A protein surface that mixes hydrocarbon with charge poses an awkward chemical problem. A binder can bury the nonpolar side chains, but in doing so it strips water from their charged neighbors, which then need new partners. Here such a surface is formed by helices and loops of a RidA family protein from Bacillaceae, and the binder is a 63-residue miniprotein. All structures and outcomes below come from computation, and none has been measured.

The target sequence is: MKKEILTQNAPQPTGPYSQGLEADGFIFVSGQDGVHPNGELAGDSITEQTIACLKNIEQILKKAGAGLNDIVHMTCHLADLSKDNVYAFNQVYAAYFENVDSKPARITVGSVLMETSVEITAIAYRKKE

The starting binder is: VFVRDPRGRRIPLFLDRDKAGNPEVVVLRRDDDGDAQMETKVFDPETDDPRAIYEEALRRLLA

The binder lays three β-strands against the site. Its P12, F14, V26, L28 and M38 cover a patch built from target T47, I51, V92, A95 and Y96 and the stems of E48 and Q91. Around them, binder R10, R30 and D35 form salt bridges with target E98, E58 and K62, respectively. Each trial makes one or more swaps in the parent sequence, meaning the best design so far.

Trial 1 evaluates V26T/D35Q/A36W, and this binder is predicted to bind more weakly than the parent sequence. On strand 3, T26 still rests against target T47 but no longer against E48. On strand 4, Q35 keeps the hydrogen bond to target Q59 but lacks the charge for a salt bridge with K62. W36 adds a hydrogen bond to target Y96, while binder L28 loses its contact with that ring. The new bond apparently cannot repay these losses, though the swaps cannot be judged separately.

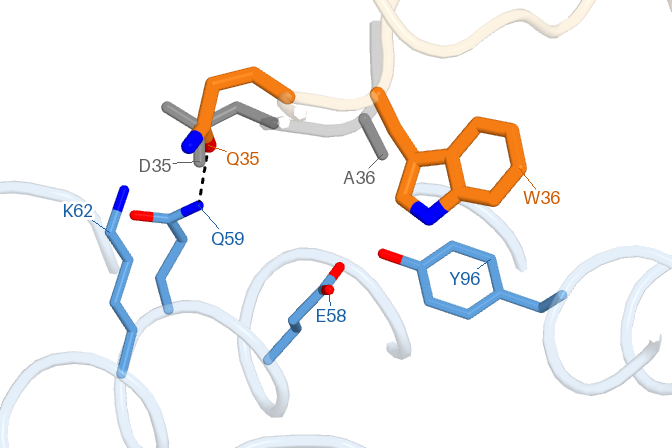
A36W and D35Q are shown with target E58, Q59, K62 and Y96, with old side chains in gray, new ones in orange and target residues in blue. The close-ups each come from a single predicted structure, whose polar contacts are dashed; the description keeps to bonds found in a majority of the models.

In trial 2, the predicted grip of the R10K/R30L/T40V variant loosens drastically, and the model cannot place it reliably on the target. Each swap alters a polar contact: R10 on strand 2 pairs with target E98, R30 on strand 3 with E58, and T40 on strand 4 hydrogen-bonds to E48. Lysine keeps a positive charge, but leucine and valine offer a carboxylate nothing, which plausibly contributes.

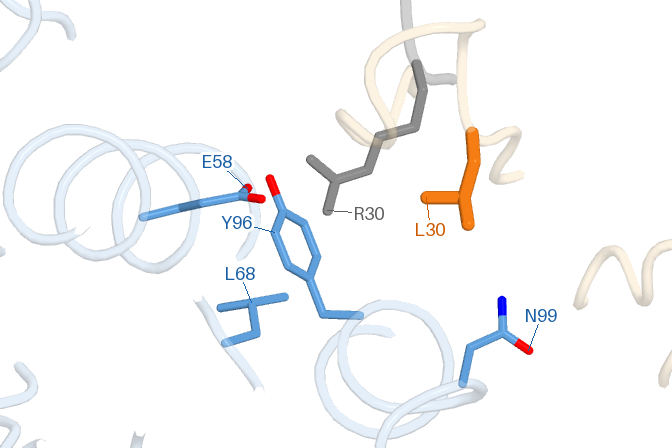
R30L is shown with target E58, L68, Y96 and N99.

The V42T variant of trial 3 is predicted to bind far worse, again with no dependable bound arrangement. V42 lies on strand 4 without lasting contact with the target, and threonine has nearly the same shape. The contacts do not explain this result.

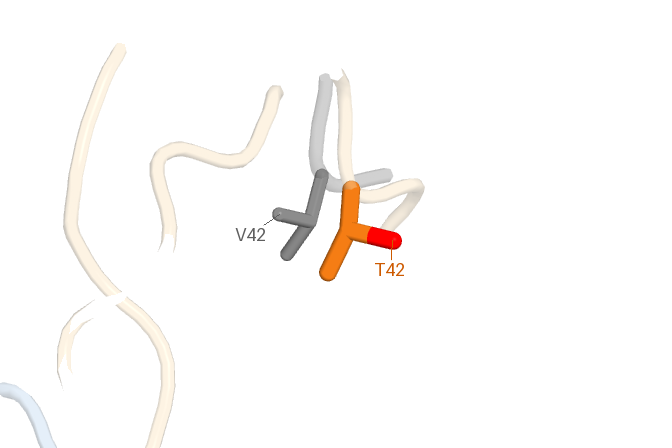
V42T is shown with the variant laid onto the earlier design's pose, with no target residue near enough to draw.

Modeling of trial 4 suggests that, upon Q37V, the binder loses affinity. Q37 on strand 4 only grazes target K55, and the shorter valine does not reach it. Elsewhere the binder gains contacts with target Q91, E98 and N99, but F14 leaves target I51 and D16 loses its hydrogen bond to S45. A peripheral swap may thus cost affinity by changing how the whole sheet sits.

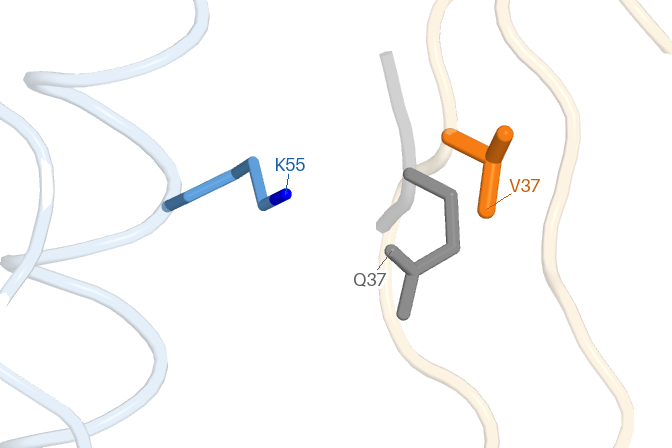
Q37V is shown with target K55.

Trial 5, D18N/E24I/E39D, gives a predicted gain in affinity. E24 on strand 3 holds a negative charge close to target E48, whereas the neutral I24 merely brushes E48 and S45. N18 on strand 2 lightly meets target D44, and position 39 stays out of contact. Meanwhile binder D16 trades its hydrogen bond to target S45 for one to the backbone of T47 and nestles against both. Relief of repulsion near the target's acids is a reasonable reading, although no swap is isolated. This variant becomes the parent sequence.

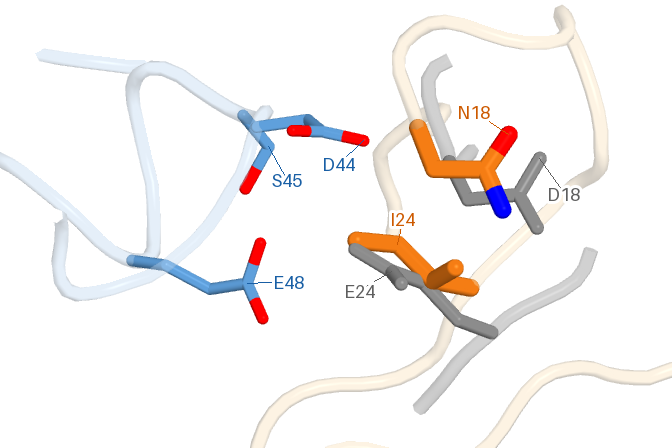
E24I and D18N are shown with target D44, S45 and E48.

With R51E in trial 6, the modeled complex seems just as tightly bound. Position 51 is on the binder's helix, where neither side chain engages the target, so even a charge reversal appears to matter little. The swap is not kept.

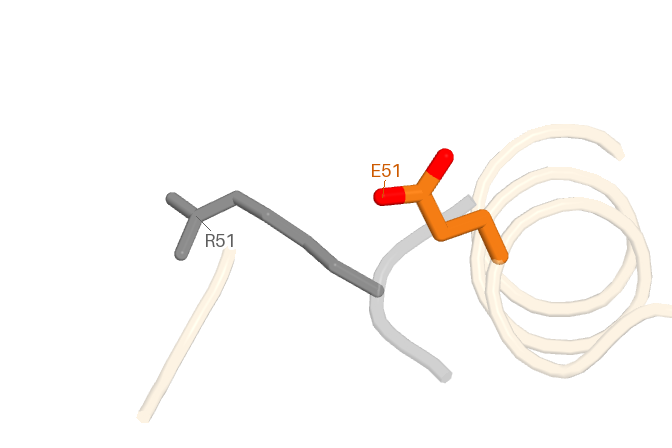
R51E is shown with the old binder laid onto the new pose, with no target residue within drawing range.

Trial 7 evaluates F14L/N18K/K19N, which is predicted to bind more weakly than the parent sequence. From strand 2, the F14 ring spans target T47, I51, Q91, V92 and A95, and the smaller leucine gives up I51 and A95. K18 gains a salt bridge with target D44, but loop residue 19, now asparagine, loses its packing and backbone hydrogen bond there. One contact with D44 has in effect replaced another, so thinner coverage of the nonpolar patch may account for the decline.

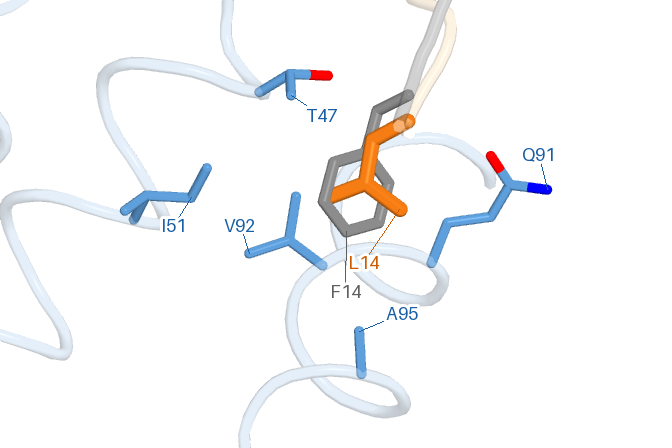
F14L is shown with target T47, I51, Q91, V92 and A95.

In trial 8, the computed grip of the V42T/D44P/A63Q variant neither tightens nor loosens, and the parent sequence stands. None of these binder positions, one on strand 4 and two in loops, holds the target before or after. V42T, so damaging in trial 3, is tolerated in this company and background, which warns against deriving a rule for a position from one prediction.

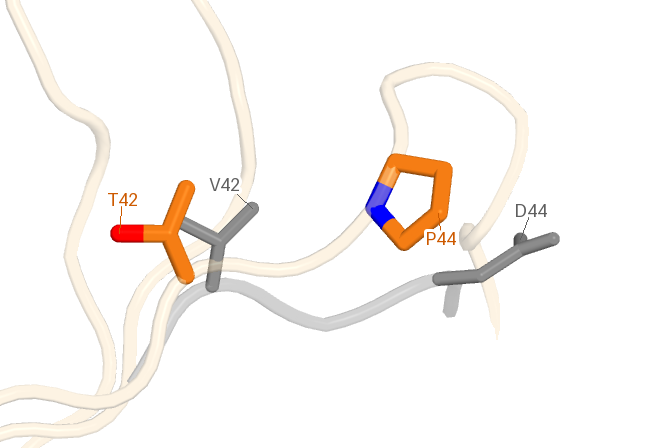
The binder swaps V42T and D44P are shown, with no target residue close enough to include.

The N18D/I24E/M38F variant of trial 9 is expected to bind far worse. The first two swaps restore acids to the binder, and both positions lose their light contact with the target. On strand 4, M38 lies against target E48 and I51, whereas F38 lies against I51 and Y96. The binder shifts toward target E98 and N99, parting F14 from target I51 and D16 from the T47 backbone. The rigid ring may fit poorly where a flexible methionine fits well, and the restored charges may add to the cost.

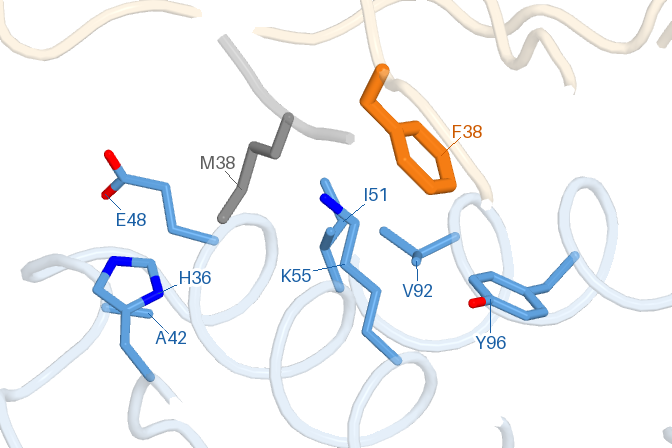
M38F is shown with target H36, A42, E48, I51, K55, V92 and Y96.

Modeling of trial 10 suggests that, upon N18D/D39E/K41V, the binder retains its affinity, and the swaps are not adopted. D18 skims target D44 just as N18 does, while positions 39 and 41 on strand 4 make no lasting contact. Undoing two swaps from trial 5 without penalty points to E24I as the useful one, unless K41V masks a loss.

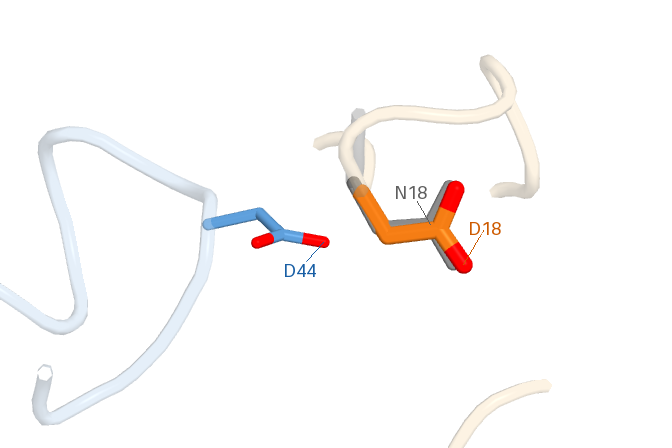
N18D is shown with target D44.

Trial 11, F2Y, gives predicted parity. Position 2 on strand 1 stays clear of the target with either ring, so the added hydroxyl finds no partner there. The parent sequence is unchanged.

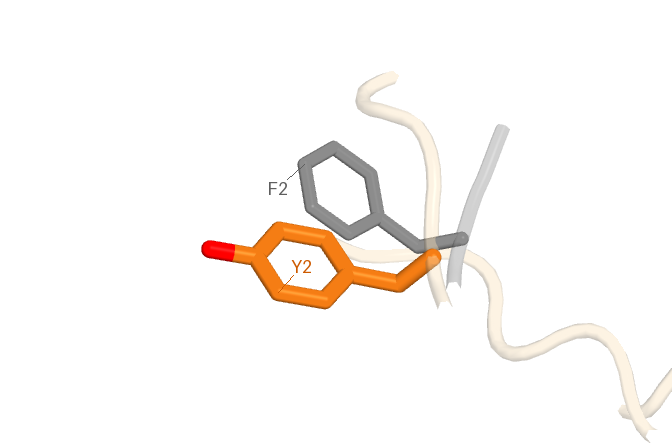
F2Y is shown, with no target residue near enough to draw.

With K41L in trial 12, the modeled complex seems more tightly bound, and the swap is carried forward. It acts alone and so earns the credit, yet neither side chain has a steady contact with the target. Leucine might steady strand 4, but the contacts supply no explanation.

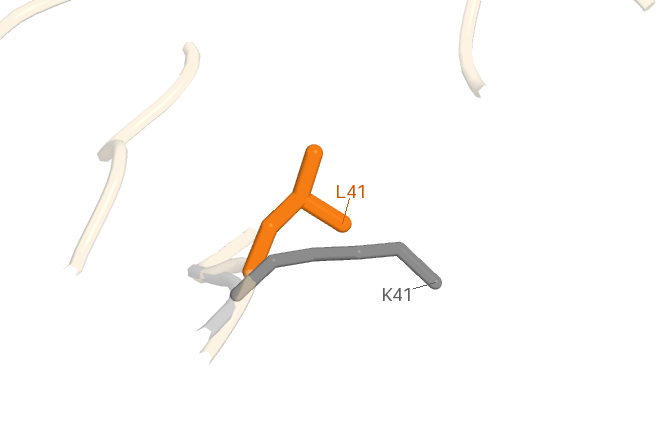
K41L is shown, with no target residue within drawing range.

Trial 13 evaluates F2Y/R4E/T47A, which is predicted to bind more strongly and becomes the parent sequence. Positions 2 and 4 are on strand 1 and the binder's own position 47 is in a loop, all without steady target contact before or after. F2Y alone made no evident difference earlier, hinting at the other swaps or the combination. Any benefit is presumably indirect.

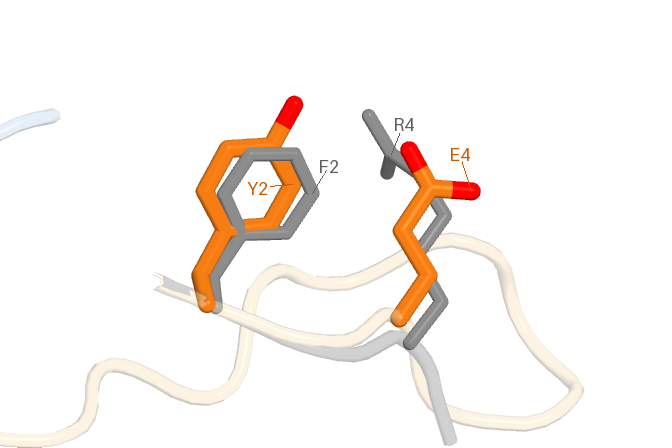
F2Y and R4E are shown, with no target residue close enough to include.

In trial 14, the predicted grip of the P12Y/R17H/I24K variant loosens sharply. On strand 2, Y12 keeps proline's contact with target A95 and adds a hydrogen bond to E98, while H17 grazes S45 as arginine did. K24 forms salt bridges with target D44 and E48, and binder A36 ceases to lean on K55. The contacts look richer overall and do not account for the drop. Exposed salt bridges often yield little once the loss of water is paid for, and removing a proline may free the backbone, but both are conjectures here.

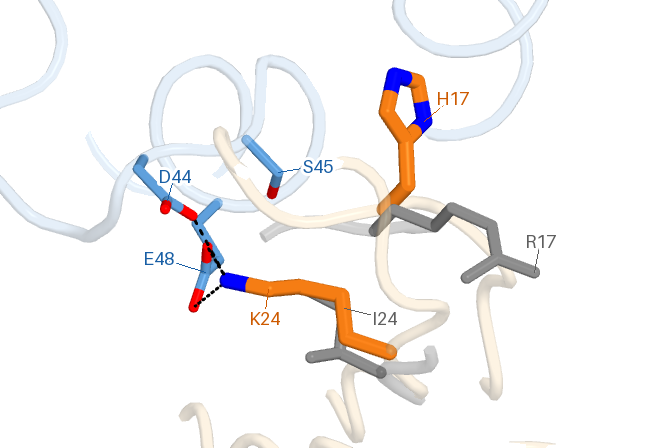
I24K and R17H are shown with target D44, S45 and E48.

The F14H/D16L/M38D variant of trial 15 is expected to bind far worse. The smaller, more polar H14 retains only target Q91 from the patch that phenylalanine covers. L16 touches target T47 but cannot accept the hydrogen bonds that aspartate takes from its backbone and side chain. D38 gains a salt bridge with target K55, yet puts a charge against I51, and binder A36 loses its backbone hydrogen bond to K55. Polarity is now misplaced in both directions, a likely source of the loss.

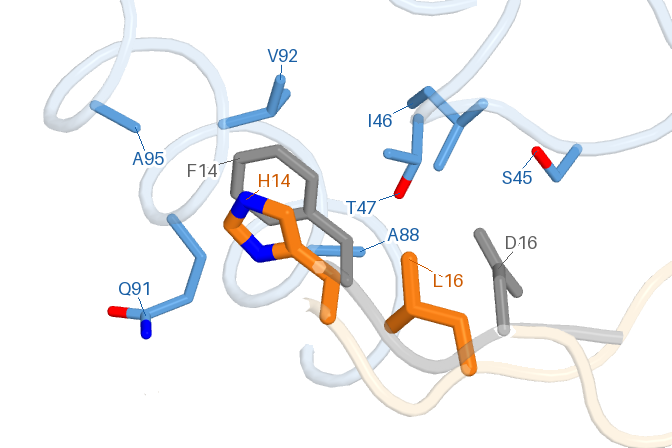
F14H and D16L are shown with target S45, I46, T47, A88, Q91, V92 and A95.

Modeling of trial 16 suggests that, upon F14Y/D16H/A36Y, the binder loses much of its affinity. Y14 hydrogen-bonds to the backbone of target Q91 but lets go of I51 and A95. H16 keeps a hydrogen bond to target T47, though not the one to its backbone, and Y36 touches Y96 but no longer packs against K55. Binder P12 also leaves target A95, and the R30 salt bridge to E58 and the D35 hydrogen bond to Q59 disappear. Larger side chains may be propping the sheet away from its seat, and none of the swaps is kept.

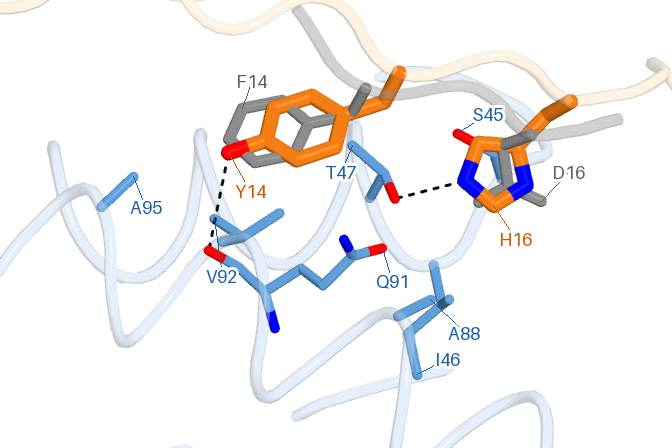
F14Y and D16H are shown with target S45, I46, T47, A88, Q91, V92 and A95.

The best design overall is that of trial 13, carrying F2Y/R4E/D18N/E24I/E39D/K41L/T47A. It has a confidently modeled interface and is predicted to bind far better than the starting binder.

Its sequence is: VYVEDPRGRRIPLFLDRNKAGNPIVVVLRRDDDGDAQMDTLVFDPEADDPRAIYEEALRRLLA

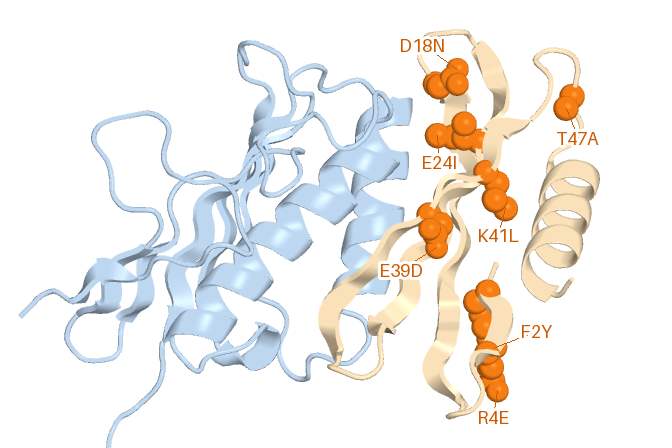
The final complex is shown with the target in pale blue, the binder in pale orange and side chains that differ from the start as orange spheres.

For this target, the predictions favor a close-fitting nonpolar center: phenylalanine at binder position 14 reaching across target I51, V92 and A95, supported by P12, V26, L28, a flexible M38 and a small A36 whose backbone bonds to target K55. At the rim they favor D16 against the backbone of target T47, K19 against D44, T40 against E48, R10 and R30 opposite E98 and E58, and D35 opposite Q59 and K62. A neutral side chain seems best at position 24, beside target E48. Most of these preferences are inferred from grouped swaps, while single swaps favor Q37 and L41 despite little or no contact. The predictions argue against shrinking the ring at 14 or making it polar, adding bulk at 36, placing a ring or charge at 38, and surrendering established packing for an extra hydrogen bond or salt bridge.